A protein surface that combines an exposed strand edge, oily side chains and charged loops poses a problem of exchange. A binder has to displace the water there, give the polar groups new partners and fit against the nonpolar ones, all from a single fold. This site belongs to the probable chemoreceptor glutamine deamidase CheD from Desulfobotulus.

The target sequence was: MTDNQEILPSYLLRPGFLFIPDEGTVISAVLGSCVAVALFDRKNKKGGMNHFLYPHAPDAKNATTFYGNVATSTLIRIFLKEQPSRKHLEAMIFGGAVHASMPQAQKVAEKNINIAQSLLEKAGITVSVADTGGNRGRKVIFDTLSGESLVYRVERLRSGDWYPYEGMR

The starting design, a 77-residue minibinder, was: MEDLYNYLENGFGQVISNNKDTFAEAVLILALIRSEVEVSEEEIERLIKEFKEKIKDVEDPEEILRKAEEFVEEYKK

Predicted structure:
Amino acid sequence: MTDNQEILPSYLLRPGFLFIPDEGTVISAVLGSCVAVALFDRKNKKGGMNHFLYPHAPDAKNATTFYGNVATSTLIRIFLKEQPSRKHLEAMIFGGAVHASMPQAQKVAEKNINIAQSLLEKAGITVSVADTGGNRGRKVIFDTLSGESLVYRVERLRSGDWYPYEGMR
Amino acid sequence: MEDLYNYLENGFGQVISNNKDTFAEAVLILALIRSEVEVSEEEIERLIKEFKEKIKDVEDPEEILRKAEEFVEEYKK
């Protein structure tokens, strides 16, 4: 335990954001069907996290961090530049739940989990935590300085937290 | 420098960093993806170094984003 963790800044990572802080930061996310991928560099004590809504960008011209293939490949490339051997990298995957009242989101949630797993596997990065699926939402807390994460399930999420609607775009 | 947390709301999605170099790396990678440019791990490292030099004196995140798009278009030639 180090005293430099007594008060770290915190940040709530909303859907569509990719965050790679320069300093130790406690990143939190509320996840329904969205997926968050965290990467941690044990050597440099640096982490980052995304929070994506859909598995694949519809085309390259509209590629944004709202899409798992874009947000996750971007996160991976940034960390691989500093750690090309992958020896000191680990990844964590969270989310992809489907609320019982919205079974139509099952396919998107499953694809979100799958694109995260596929990209990390292809990159040769060890996934040390995979807390995905199910029918309960999650709150995730990720400490980018220590690489530690906490996940707890919540009994109720707001409807917008379960599946962000297209109409907001 | 504390307001650098908001450096990043840009046209490529919503990239956040309080470090200019990390922000520049992220937007360059996103620009490569959007232009359908495939590069090796070795080549991306070279491109990142070159791009960071080109934006050495640029502080405006929107200008960095525009320069990333220009950089990638020149690379495609």

Every structure here was predicted, and every judgment about binding came from those predictions, with nothing measured.

At the outset, the binder's Gln14 and Ile16 lay in a short strand that paired with the backbone of target Leu18 and Ile20. The following loop passed target Asp22, and the binder's first helix rested against the target helix carrying Thr74, Ile78 and Lys81. Each trial altered the best design so far, called the reference, and was judged against it.

Trial 1 changed glutamine 14 to phenylalanine and gave a predicted gain. Both versions of this strand residue lay against target Gly16, Phe17 and Phe66, with backbone hydrogen bonds to Leu18 and Thr65. A ring may suit those aromatic neighbours better than a flexible amide, although the unchanged contacts do not establish that. Phe14 entered the reference.

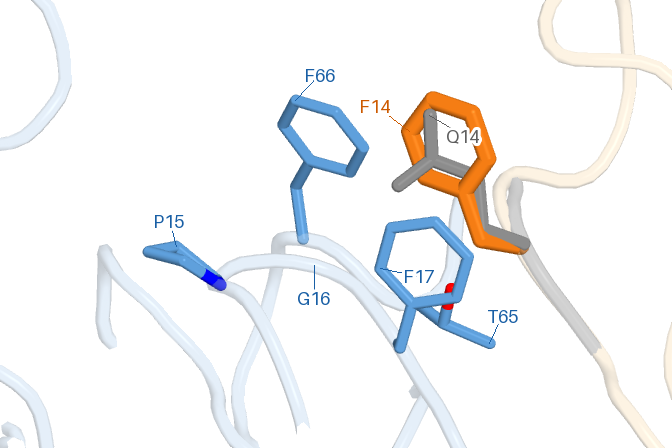
Glutamine 14 to phenylalanine near target Gly16, Phe17, Thr65 and Phe66, with the old side chain gray, the new one orange and target residues blue. Only one of the repeated predictions is pictured each time, with dashes for its possible hydrogen bonds; the discussion ignores those that don't recur across predictions.

In trial 2, changing glutamate 25 to serine brought a predicted loss. From the binder's first helix, glutamate had leaned against target Lys81 and formed a salt bridge with it. The short, neutral serine hardly reached the lysine, and binder Ile29 also lost contact with target Ile78. Both charge and reach probably mattered, and Glu25 stayed.

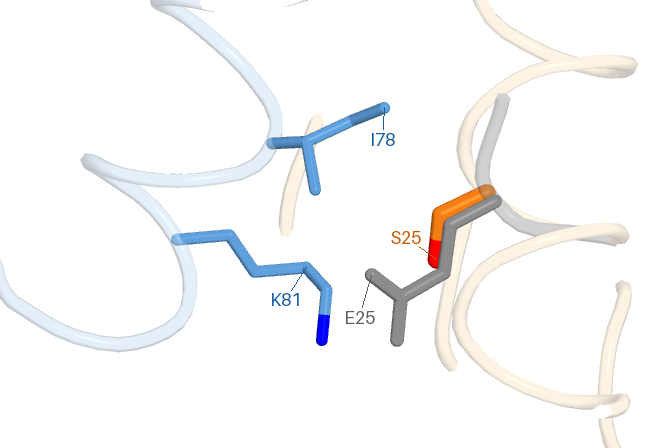
Glutamate 25 to serine, with target Ile78 and Lys81.

Trial 3 changed arginine 34 to tyrosine, and the predicted loss was large. Arginine, further along the same helix, had hydrogen-bonded to the backbone of target Lys61 and Ala63. Tyrosine could not be placed reliably, so its contacts are unknown. A stiff ring may be a poor substitute for a long, flexible hydrogen-bond donor beside this loop. Arg34 was kept.

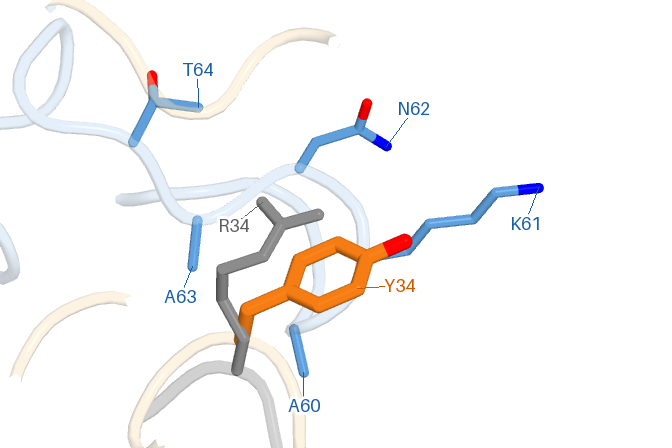
Arginine 34 to tyrosine beside the target stretch from Ala60 to Thr64.

Changing phenylalanine 14 to serine in trial 4 produced a predicted gain. Serine kept the backbone pairing with target Leu18 but gave up the bond to Thr65 and the ring's contacts with Gly16, Phe17 and Phe66. Binder Phe12 now settled against target Phe66, while binder Arg34 lost its bond to target Lys61. The smaller residue may have let its neighbours seat better. Ser14 was carried forward.

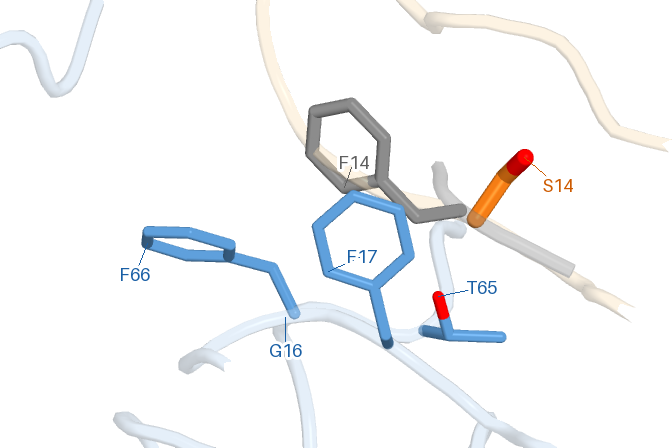
Phenylalanine 14 to serine among target Gly16, Phe17, Thr65 and Phe66.

Trial 5, asparagine 18 to lysine, ended in a large predicted loss. In the loop after the binder's strand, asparagine had nestled against target Asp22 and hydrogen-bonded to its backbone. Lysine only grazed that residue, despite its opposite charge. New contacts elsewhere, including binder Ile33 with target Val70, did not compensate, which suggests that the short amide's fit mattered more than charge attraction. The reference kept Asn18.

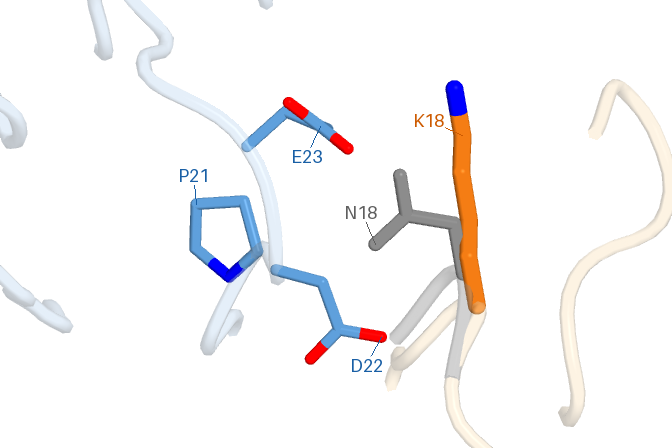
Asparagine 18 to lysine near target Pro21, Asp22 and Glu23.

Trial 6 combined serine 14 to glutamine with lysine 76 to leucine, for a predicted loss. Glutamine restored contact with target Phe17, Phe66 and Thr65, while binder Phe12 traded its place against Phe66 for a backbone bond to Thr65. Position 76, in the binder's third helix, had no lasting contact with the target in either form. This trial could not separate the two changes, and neither was kept.

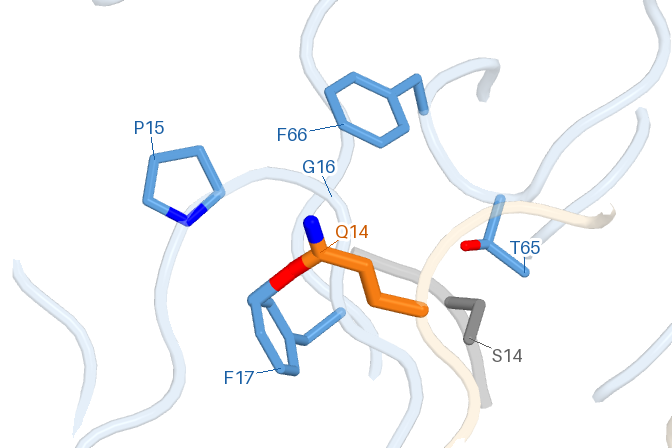
Serine 14 to glutamine, with target Gly16, Phe17, Thr65 and Phe66.

In trial 7, glutamate 9 to aspartate and alanine 26 to methionine together yielded a predicted gain. Binder loop residue 9 touched target Thr64 before and after. In the first helix, Ala26 had scarcely reached target Thr74 and Ile78, whereas methionine lay against both and extended to Leu18 and Ile20. Binder Val15 also met target Leu18, though binder Leu30 left Thr65. A flexible nonpolar chain filling the space between the target's strand and helix is a plausible explanation, but neither change was tried alone. Both joined the reference.

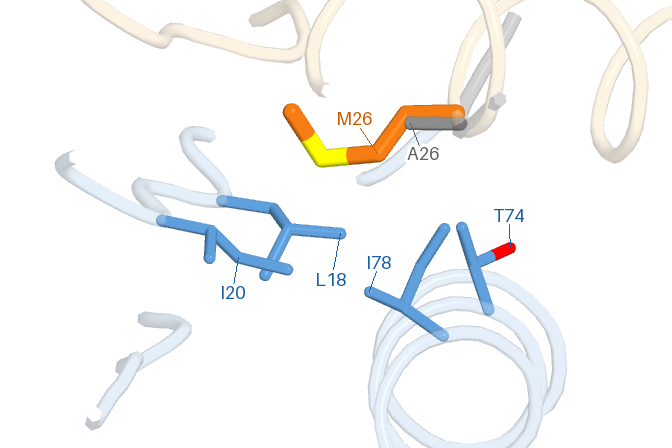
Alanine 26 to methionine among target Leu18, Ile20, Thr74 and Ile78.

Trial 8 changed isoleucine 16 to serine and left the prediction about level. The binder's strand lost side-chain contact with target Tyr11, Phe17 and Phe19 but still paired with Leu18 and Ile20. The backbone seems to do much of the work at this position. With no clear advantage for serine, Ile16 remained.

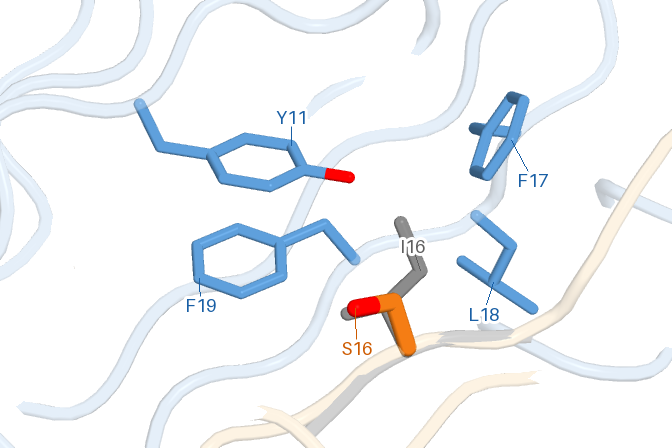
Isoleucine 16 to serine beside target Tyr11, Phe17, Leu18 and Phe19.

Trial 9 made the change from asparagine 18 to lysine on the updated reference, with a large predicted loss. Lysine merely brushed target Asp22 and Glu23, and the hydrogen bond to the Asp22 backbone vanished. Binder Ser17 also lost its bond to target Ile20, and binder Met1 and Leu4 came away from target Pro9 and Tyr11. The disturbance appeared to spread beyond the loop, and the change was dropped.

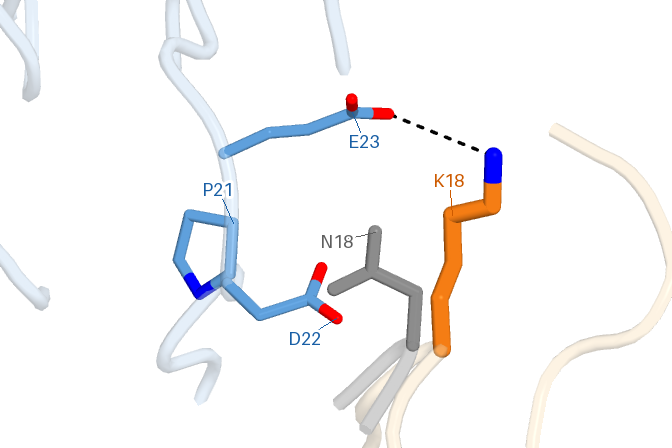
Asparagine 18 to lysine, shown with target Pro21, Asp22 and Glu23.

Serine 14 to glutamine, made alone in trial 10, registered a predicted loss. In this reference, serine touched target Phe17 and made backbone hydrogen bonds with Gly16, Leu18 and Thr65. Glutamine lost the Gly16 and Phe17 contacts, and binder Leu8 also left Phe17. The longer side chain may have hindered close strand pairing, and Ser14 stayed.

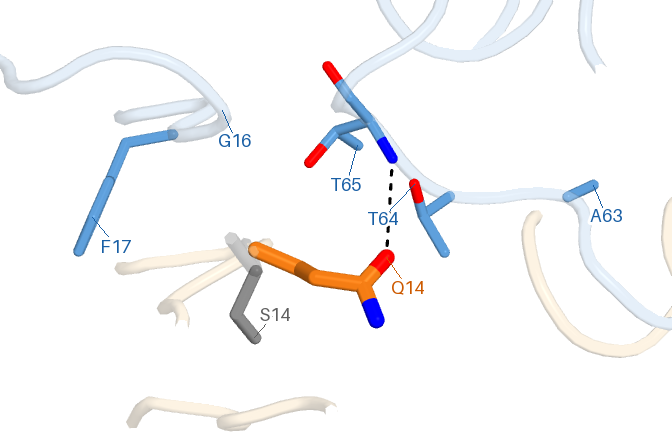
Serine 14 to glutamine near target Gly16, Phe17 and Thr65.

Trial 11 changed glutamate 41 to aspartate, with essentially no predicted difference. This residue in the binder's second helix switched its salt bridge from target Arg86 to Arg77. With both arginines nearby, an acid of either length could apparently find a partner. The reference retained Glu41.

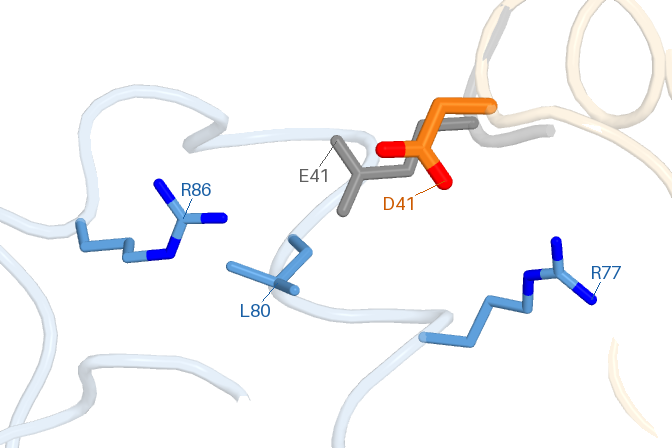
Glutamate 41 to aspartate, with target Arg77, Leu80 and Arg86.

In trial 12, serine 14 to phenylalanine led to a predicted loss. Phenylalanine preserved the backbone bonds and added packing against target Gly16 and Phe66, yet binder Leu8 lost contact with target Phe17, as it had with glutamine. Bulk here may cost the neighbours more than it contributes, even when the residue itself looks well placed. Serine was retained.

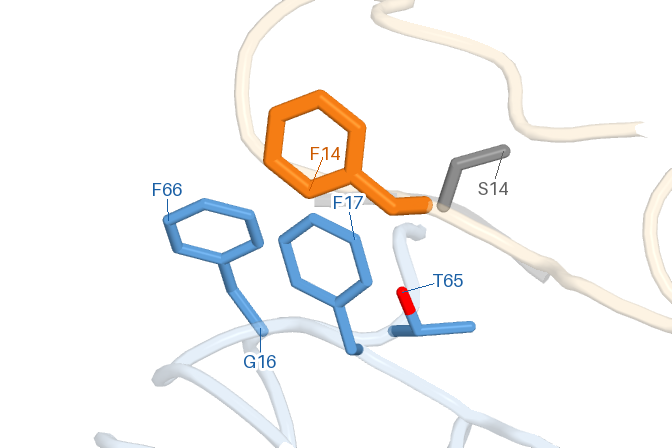
Serine 14 to phenylalanine among target Gly16, Phe17, Thr65 and Phe66.

Trial 13 paired asparagine 18 to lysine with glutamate 41 to aspartate, and a large predicted loss followed. Lysine formed a salt bridge with target Glu23 in place of the Asp22 contacts, while aspartate again took target Arg77 instead of Arg86. Since the aspartate alone had been neutral and the lysine alone costly, lysine was the likely cause despite its new partner. Both changes were discarded.

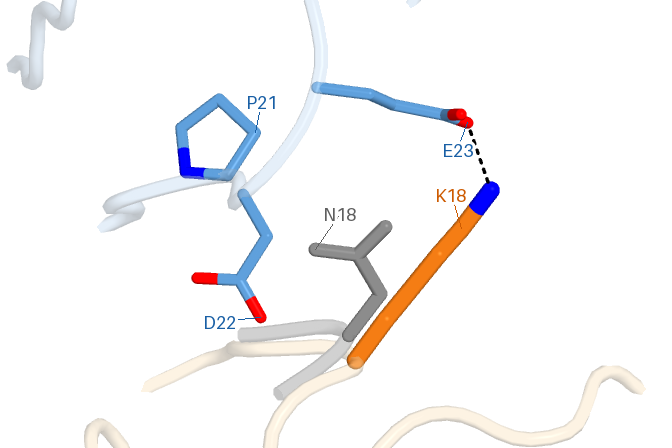
Asparagine 18 to lysine beside target Pro21, Asp22 and Glu23.

Isoleucine 16 to serine and glutamate 36 to arginine, combined in trial 14, gave a large predicted loss. Serine again shed the contacts with the target's aromatic rings while keeping the strand paired. Binder loop residue 36 touched target Ala60 in both forms. Elsewhere, binder Ile44 left target Arg77, and binder Glu25 came close to the like-charged target Glu82. Serine's earlier neutrality points to the charge reversal or to the combination, but the contact at position 36 does not explain the result. Neither change was adopted.

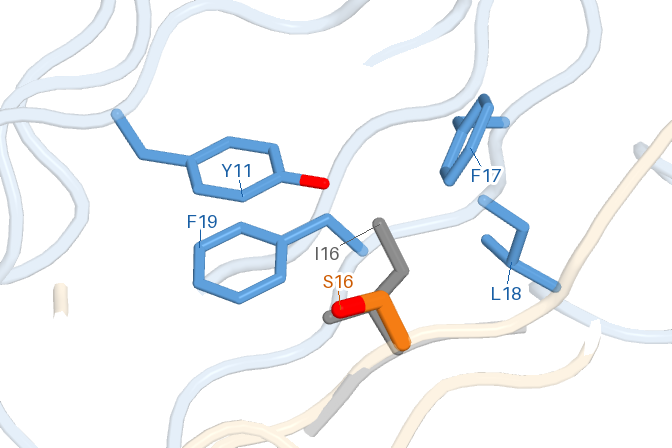
Isoleucine 16 to serine, with target Tyr11, Phe17, Leu18 and Phe19.

Trial 15 changed methionine 26 to arginine, at a large predicted loss. Arginine still touched target Ile20 and Ile78 and even hydrogen-bonded to the Ile20 backbone, but it lost Leu18 and Thr74 and brought its positive charge near target Lys46. Binder Ile16 and Ser17 both lost their own bonds to target Ile20. A charged group in this largely nonpolar space probably unsettled the adjoining strand. Met26 stayed.

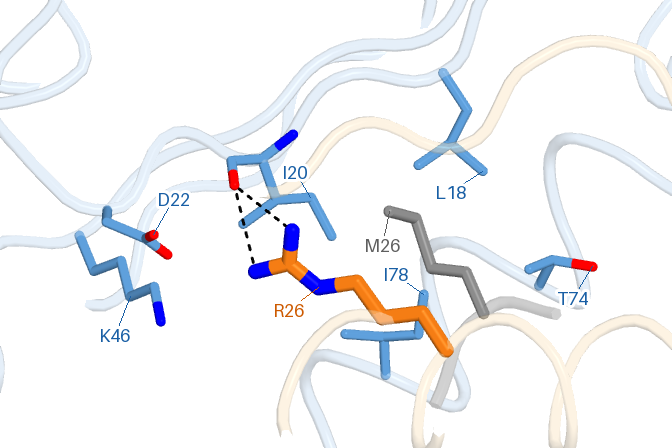
Methionine 26 to arginine among target Leu18, Ile20, Lys46, Thr74 and Ile78.

In trial 16, asparagine 18 to lysine came with leucine 65 to tyrosine, and the result was a large predicted loss. Lysine left target Asp22 to lie against Pro21 and hydrogen-bond with Thr25. Binder residue 65, in the third helix, made no consistent target contact either way. The outcome matched the other Lys18 variants, although an effect of tyrosine on the binder's fold cannot be excluded. The reference was unchanged.

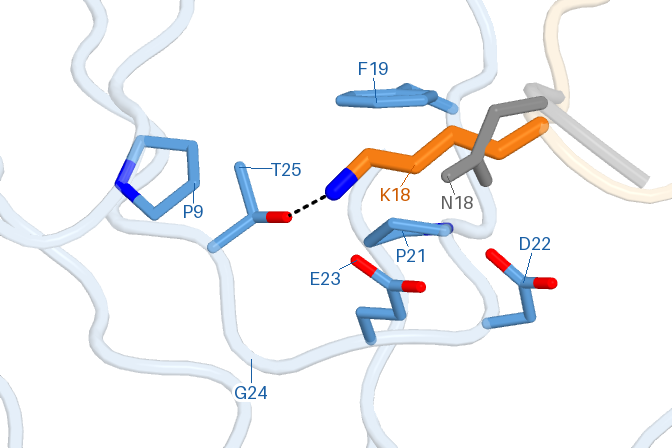
Asparagine 18 to lysine near target Pro21, Asp22, Glu23 and Thr25.

The best design overall was the one from trial 7, differing from the start by Asp9, Ser14 and Met26. It showed a large predicted gain over the starting design, and its interface was modelled with confidence.

Its sequence was: MEDLYNYLDNGFGSVISNNKDTFAEMVLILALIRSEVEVSEEEIERLIKEFKEKIKDVEDPEEILRKAEEFVEEYKK

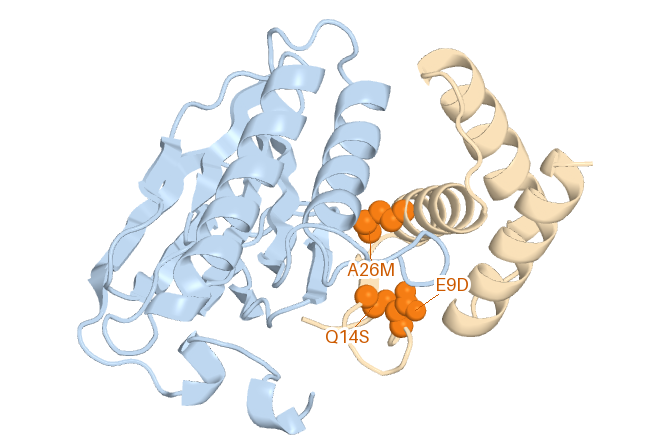
The final complex, with the target pale blue, the binder pale orange and the side chains that differ from the start shown as orange spheres.

For this target, the predictions favor a binder strand at positions 14 to 16 that pairs with the backbone of target Gly16, Leu18 and Ile20. At binder position 14, small serine did better than phenylalanine, which did better than glutamine, while position 16 accepted isoleucine or, as a lone change, serine. They also favor a long nonpolar side chain such as methionine at position 26, reaching between the target's strand and helix.

Around that core, the preferred binder residues were Asn18 and Arg34, which hydrogen-bond to the backbone of target loops, Glu25 facing target Lys81, and either acid at position 41 facing the target's arginines. The predictions argue against lysine at 18, serine at 25, arginine at 26 and tyrosine at 34, and, less certainly, against reversing the charge of binder Glu36.